# Side-chain requirements for a minibinder against a bacterial YbaK domain

The site on this bacterial YbaK/aminoacyl-tRNA synthetase-associated domain-containing protein posed a mixed chemical problem: a binder had to satisfy exposed backbone hydrogen-bonding groups while covering the nonpolar side chains around them. The starting design, a 63-residue minibinder, approached it with three helices and a C-terminal loop.

Target sequence: MSFESVKAHFKQWNREDDVMEFETLTATVEQAADTIGVIPARIAKTLSFRGEGEKAILIVAAGDAKIDNKKFRHTFGFKARMLTPDEVLEQTGHVIGGVCPFGLKNEMDVYLDVSMKRFETLFPACGSPNSAIELTCDELFQYSFAKGWVDVCKGWEEAGFRETVVVNNDRL

Starting binder sequence: MLEEFARRLRRAAYQAKSPEELQREWLRIFREAEAAEARGEISLEELVAKVGFAFGPGPVDYD

Backbone model:
């Protein structure tokens, strides 16, 4: 079960007990936000794409962010192409609804989108459609073995700049 | 039929009693959607985007 591989992954840092398991499902951004009790933007969604050749890549982004084809092409040099549902399972070892950059079946490149830097912590999935962990951006970078930060999303800048939307970051 | 596939996938997320039941229902629906795409009736990428999966395939906005 991919949930168990994620817990084993977090044992490297003694964080396996911080993985949360919920009574309700966290399969969509809306459902995850409702189940966890946070705004959708703080859900760190993990999206999978065909990379160069047959190697997949993962992009982790804020829940309100949408992949922008132009930014993606500028960053990676090729057109974004979605993995099929079968390819997601085959490449990541995770079921749809639980895909995360942790405990991966196959080596692949993980990138983090700057849309998440609006928040002190975010909630990625942990290998099942009823799991998550709360991580800072630095922890997410460390634990996902990320290759770097990218700016490949749109739709998040407009929503994130009103005073009420940035409550957790409004300390300044 | 795009809208109907999307409604079925979202409904399963709220009606399933377990992760295992959810995965069984989603796989069944995806198999039907894949066949529909092969017949030129829908785009799987558009379907995935409409559902709003948090942890799975990565749809792209081509604008």

All structures and reported effects on binding came from computation rather than experiment. Each candidate was made from, and compared with, the best design so far, termed the template. All mutations were in the binder.

## 1. Val48Asp

Bearing Val48Asp, the binder was predicted to bind less strongly. Val48, in helix 3, had rested against target Met82, whereas the mutant could not be placed reliably. A carboxylate was probably a poor partner for that nonpolar side chain.

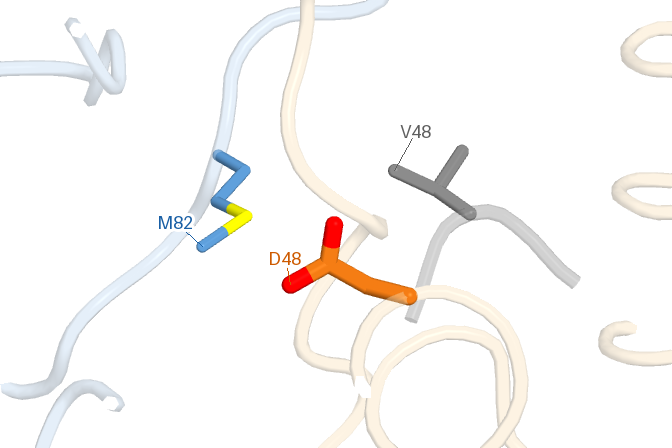
Val48Asp near target Met82, with the old side chain gray, the new one orange and target residues blue. Each close-up shows one of several predicted models, with close polar atoms joined by dashes; the text goes by what most predictions agree on, which may be fewer bonds.

## 2. Glu45Ser

Turning to Glu45Ser, the mutation helped predicted binding and entered the template. This helix 3 position touched target Met82 both before and after, so the contacts did not explain the gain. Removing a charge beside the methionine may have contributed.

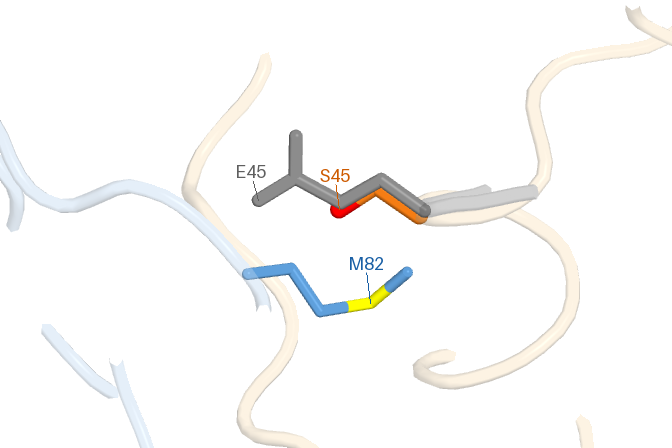
Glu45Ser near target Met82.

## 3. Trp26Phe and Asp61Asn

Together, Trp26Phe and Asp61Asn appeared to improve modelled binding, and both were carried forward. In helix 2, the smaller ring kept target Ala27 and Ile96 but no longer reached Gly97. Loop residue 61 retained its backbone hydrogen bond to target Asn69. Neither mutation could be credited individually.

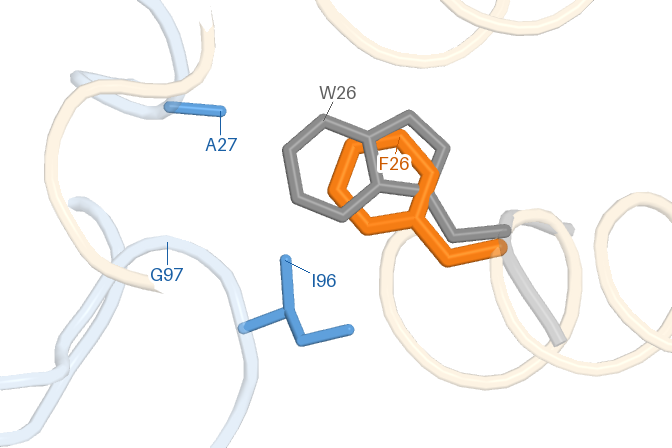
Trp26Phe with target Ala27, Ile96 and Gly97.

## 4. Phe55Met

The prediction for Phe55Met was a large loss of binding. In the binder's loop, Phe55 had nestled among target Ile43, Lys45, Gly97, Gly98, Val99, Pro124 and Ala125. Methionine lost Ile43, Lys45, Pro124 and the backbone hydrogen bond with Val99, suggesting that a flexible chain filled this pocket less well than a flat ring.

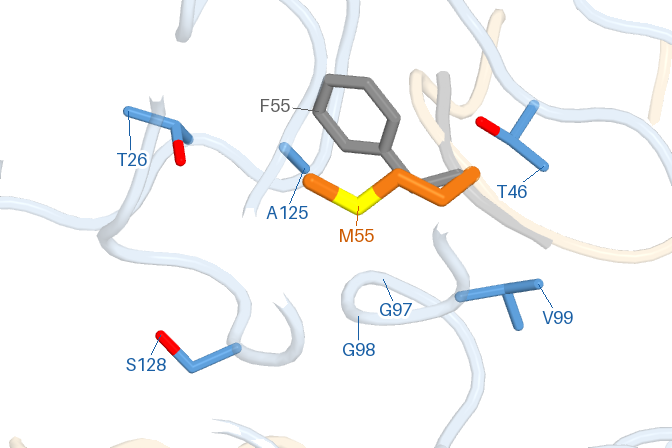
Phe55Met with target Gly97, Gly98, Val99 and Ala125.

## 5. Phe55Trp

Compared with the template, Phe55Trp produced looser predicted binding. Tryptophan kept the pocket contacts, added target Thr26, Ala32 and Thr46, and hydrogen-bonded to the Ala44 backbone, but the backbone bond with Val99 disappeared. The larger ring may have displaced the loop despite touching more of the target.

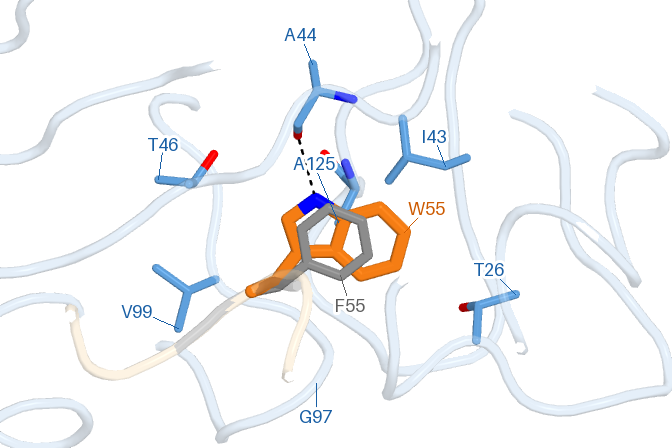
Phe55Trp with target Thr26, Ile43, Ala44, Thr46 and Val99.

## 6. Pro19Val

With Pro19Val, the binder was expected to bind much less strongly. Pro19, in helix 2, had lain against target Leu25 and Pro129; valine reached only Pro129. The compact proline ring probably fitted better and may also have shaped the start of the helix.

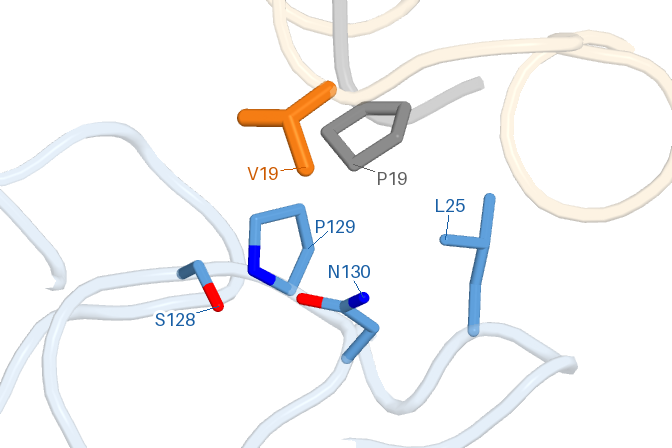
Pro19Val with target Leu25 and Pro129.

## 7. Pro57Gln

As for Pro57Gln, it severely hurt predicted binding, leaving no dependable model of the complex. This loop proline had contacted target Met82, Val88 and Ile96, a hydrophobic patch that presumably offered little to a polar amide.

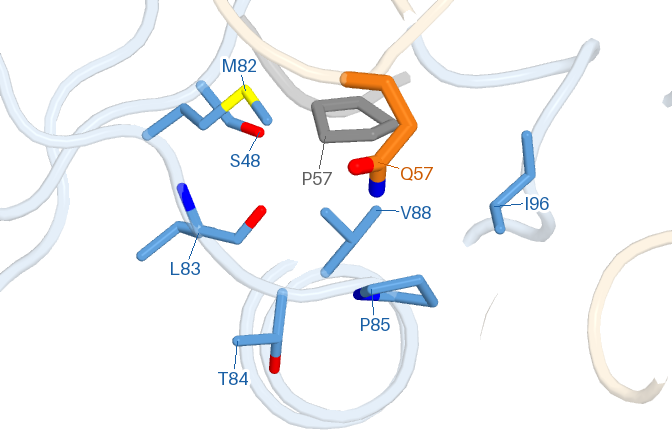
Pro57Gln with target Met82, Val88 and Ile96.

## 8. Tyr14Trp and Phe30Leu

Tyr14Trp with Phe30Leu seemed neutral for computed binding, and neither was retained. In helix 1, tryptophan extended the contact with target Gln31 to Glu30 and Asp34. In helix 2, leucine kept target Pro85 but lost Ile96, while binder Glu34 gained contact with Pro85. Opposing effects may have cancelled.

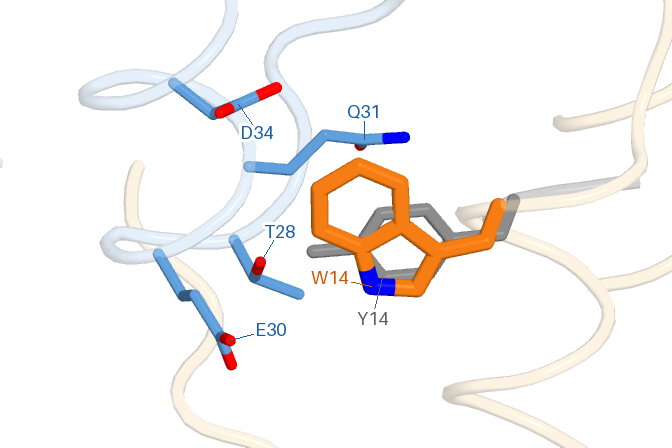
Tyr14Trp with target Glu30, Gln31 and Asp34.

## 9. Val60His

Val60His was predicted to matter little, and the template stayed unchanged. Loop residue Val60 had touched target Ala80 and Arg81. Histidine exchanged Arg81 for Ile67 and hydrogen-bonded to the Ala80 backbone, while its own backbone bonded to Asn69. The cost of stripping water from these groups may have offset the new bonds.

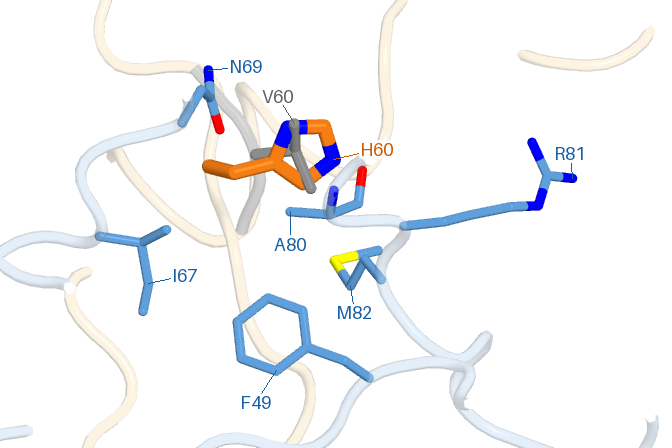
Val60His with target Ile67, Asn69, Ala80 and Arg81.

## 10. Ala13Ile and Phe53Tyr

Relative to the template, Ala13Ile and Phe53Tyr gave far looser predicted binding. Helix 1 residue 13 lost its backbone hydrogen bond to target Gln31, and loop residue 53 left Ile96 without finding a stable partner. Binder Leu22, Phe26 and Phe30 also lost contacts, suggesting a wider shift that could not be assigned to either mutation.

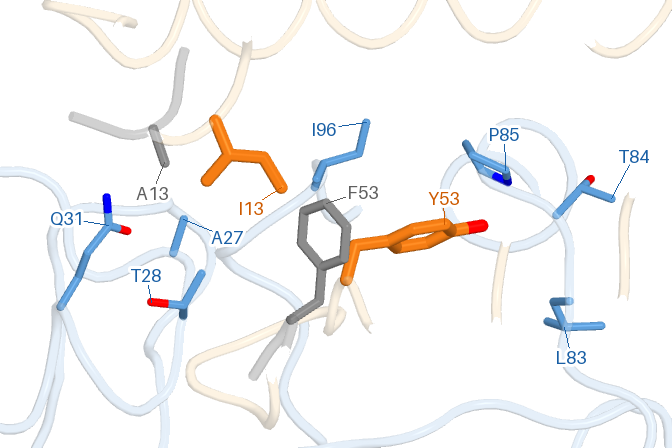
Phe53Tyr and Ala13Ile with target Ala27, Thr28, Gln31 and Ile96.

## 11. Pro57Asp

Bearing Pro57Asp, the binder was predicted to bind far more weakly, and its position on the target became uncertain. Burying a charge where proline had met target Met82, Val88 and Ile96 was probably costly, consistent with the glutamine result.

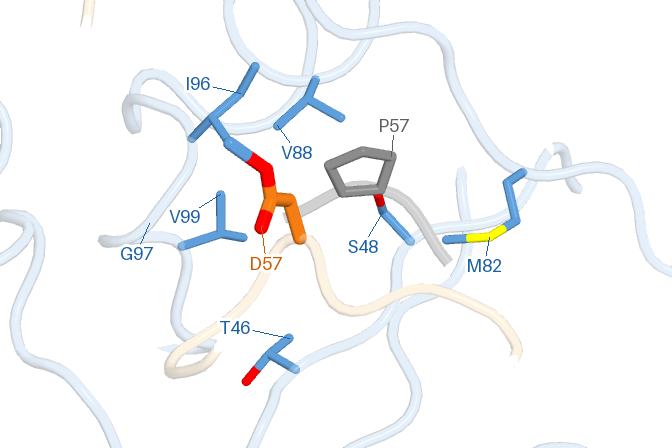
Pro57Asp with target Met82, Val88 and Ile96.

## 12. Phe53Arg

Phe53Arg greatly hurt modelled binding, and no trustworthy bound arrangement emerged. Phe53 had leaned on target Ile96, and a long, charged side chain was probably ill suited to replace that nonpolar contact.

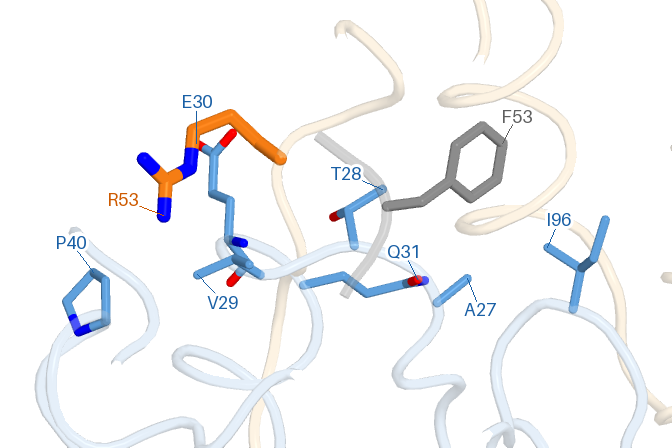
Phe53Arg laid onto the earlier design's pose, with target Ala27, Thr28 and Ile96.

## 13. Glu34Asp

Glu34Asp appeared neutral for predicted binding and was not kept. The helix 2 glutamate had only grazed target Thr84 and Pro85, and the shorter aspartate made no persistent contact. Little seemed to depend on this peripheral interaction.

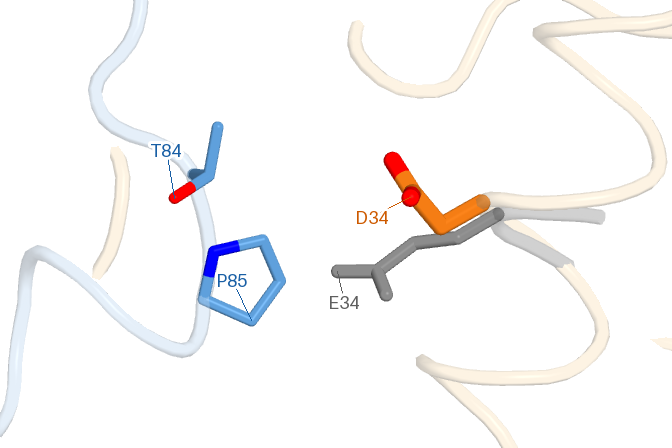
Glu34Asp near target Thr84 and Pro85.

## 14. Leu22Phe

The prediction for Leu22Phe was stronger binding, and it joined the template. This helix 2 residue kept target Leu25 and Pro129 and added Ala27, plausibly covering the nonpolar surface more fully. Its neighbours rearranged: binder Phe26 moved from Ala27 to Pro85, Phe53 moved from Ile96 to Ala27, and Phe30 lost Ile96. Binder Tyr14 gained a hydrogen bond to the target Gln31 backbone.

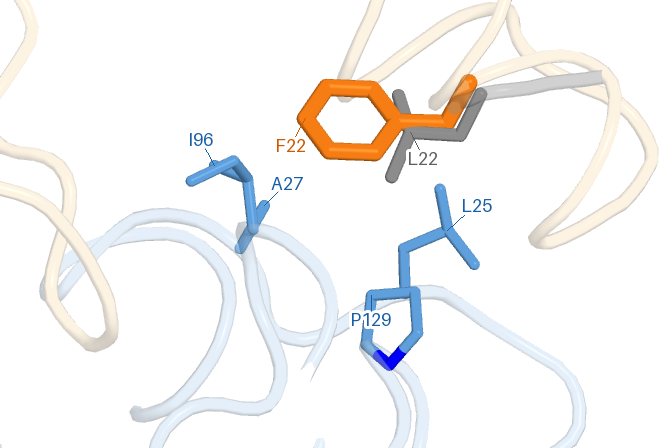
Leu22Phe with target Leu25, Ala27 and Pro129.

## 15. Ala13Ser and Gly58Asn

Compared with the template, Ala13Ser and Gly58Asn produced much looser computed binding. Serine added a hydrogen bond to target Gln31, but loop residue 58 lost its backbone bond with Ser48 and touched Leu47 instead. Binder Tyr14, Pro19 and Phe53 lost interactions, while Gln23 and Asp63 gained others. The loop may have needed glycine's flexibility, although neither mutation was tested alone.

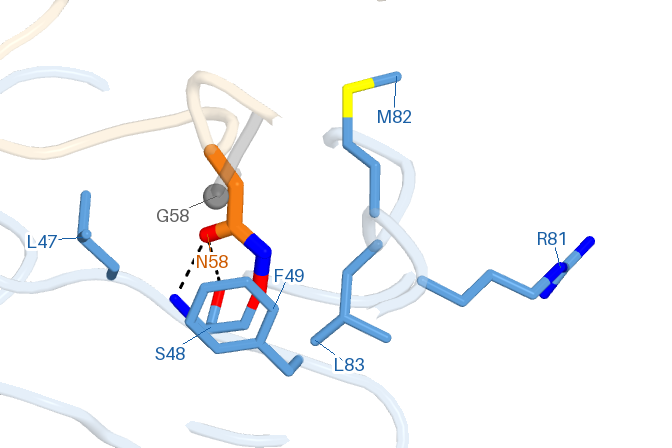
Gly58Asn with target Leu47 and Ser48.

## 16. Val51Leu

With Val51Leu, the binder was predicted to bind far less strongly. Both side chains in helix 3 merely brushed target Thr28. However, binder Phe53, Ala54 and Phe55 lost target Ala27, Thr28 and Ile43, respectively, although binder Leu27 gained Pro85. The extra bulk may have acted indirectly by disturbing the adjacent loop.

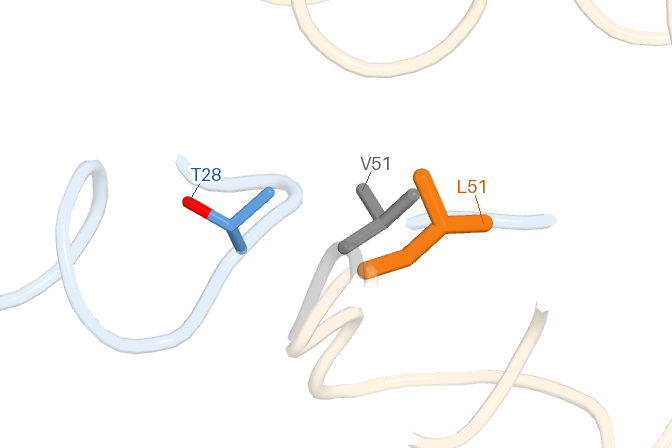
Val51Leu near target Thr28.

## 17. Pro57Leu

Turning to Pro57Leu, the mutation helped predicted binding and was carried forward. Leucine kept target Met82 and Ile96 and exchanged Val88 for Pro85, while binder Ser45 regained Met82. The gain came despite lost backbone bonds from binder Phe55 to target Val99 and from Gly58 to Ser48. Given the glutamine and aspartate results, hydrophobic character apparently mattered more here than proline's rigidity.

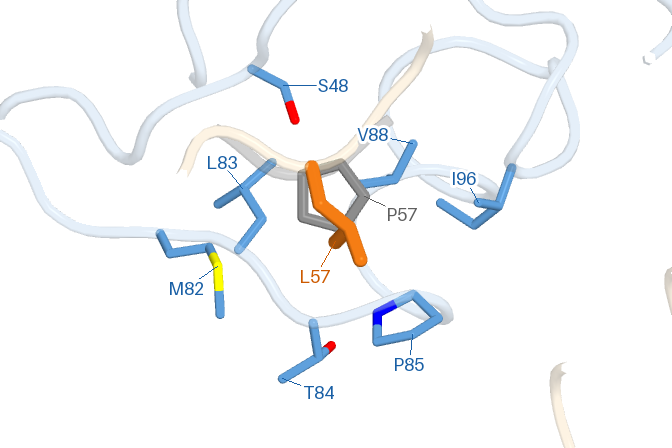
Pro57Leu with target Met82, Pro85, Val88 and Ile96.

## 18. Tyr14Glu and Phe55Tyr

Together, Tyr14Glu and Phe55Tyr seemed neutral for modelled binding, and neither was adopted. Glutamate retained only marginal contact with target Gln31. Tyrosine preserved the pocket contacts and added a hydrogen bond to the target Phe123 backbone, while binder Pro19 lost Leu25 and Phe53 lost Thr28. The pocket appeared to accommodate tyrosine, but its separate effect remained unknown.

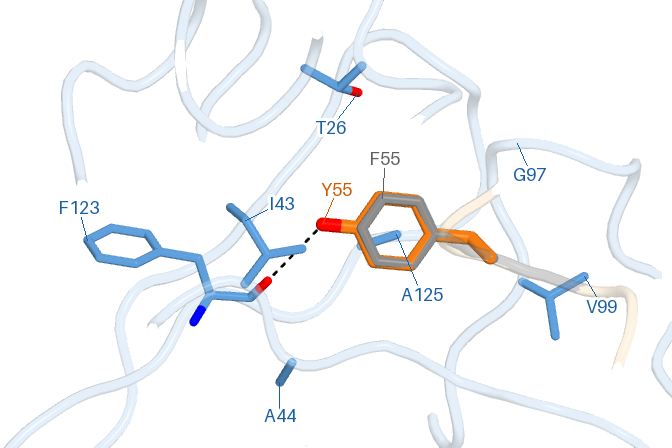
Phe55Tyr with target Ile43, Gly97, Val99 and Phe123.

## 19. Pro59Ser

The prediction for Pro59Ser was weaker binding. This loop proline had lightly touched target Phe49, Ile67 and Met82, and serine lost Met82. The backbone bonds to target Val99 and Ser48 returned, but binder Val60 lost its bond to Asn69 and Tyr62 left Lys66. Proline may have helped to orient the tail.

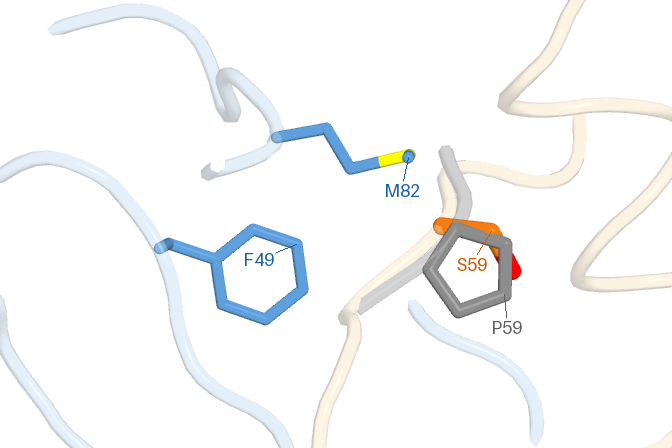
Pro59Ser near target Phe49 and Met82.

## The final design and what the target favored

The best design combined Leu22Phe, Trp26Phe, Glu45Ser, Pro57Leu and Asp61Asn. It was predicted to bind far better than the start, with a confidently modelled interface.

Final binder sequence: MLEEFARRLRRAAYQAKSPEEFQREFLRIFREAEAAEARGEISLSELVAKVGFAFGLGPVNYD

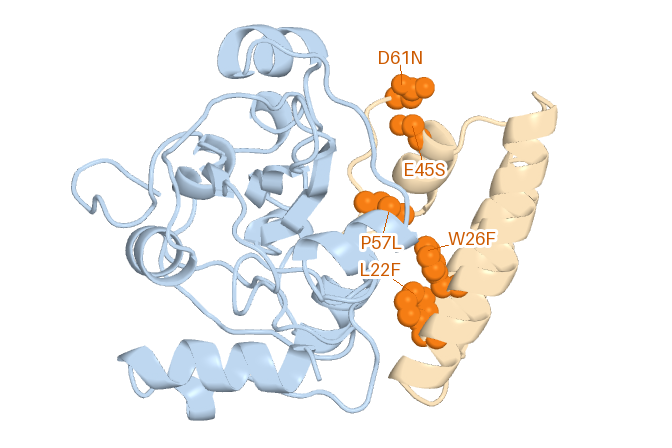
The final complex, with the target pale blue, the binder pale orange and side chains that differ from the start as orange spheres.

The predictions favored an interface centred on the binder's loop, where Gly52, Ala54, Phe55 and Gly56 paired with the target backbone at Val29, Ala27, Thr46, Ser48 and Gly97. Position 55 suited a phenylalanine-sized ring better than methionine or tryptophan. Position 57 called for a hydrophobic side chain, preferably leucine, against target Met82, Pro85 and Ile96. On the binder's helices, Pro19 and Phe22 covered target Leu25 and Pro129, Phe26 met Pro85 and Ile96, and uncharged Ser45 and Val48 faced Met82.

The predictions disfavored aspartate at binder position 48, arginine at 53, polar side chains at 57, added bulk at 51, and the replacements tried for Pro19 and Pro59. More tentatively, they supported keeping Ala13 and Gly58. Extra hydrogen bonds did not reliably improve predicted binding, whereas well-fitted nonpolar side chains accompanied most of the gains.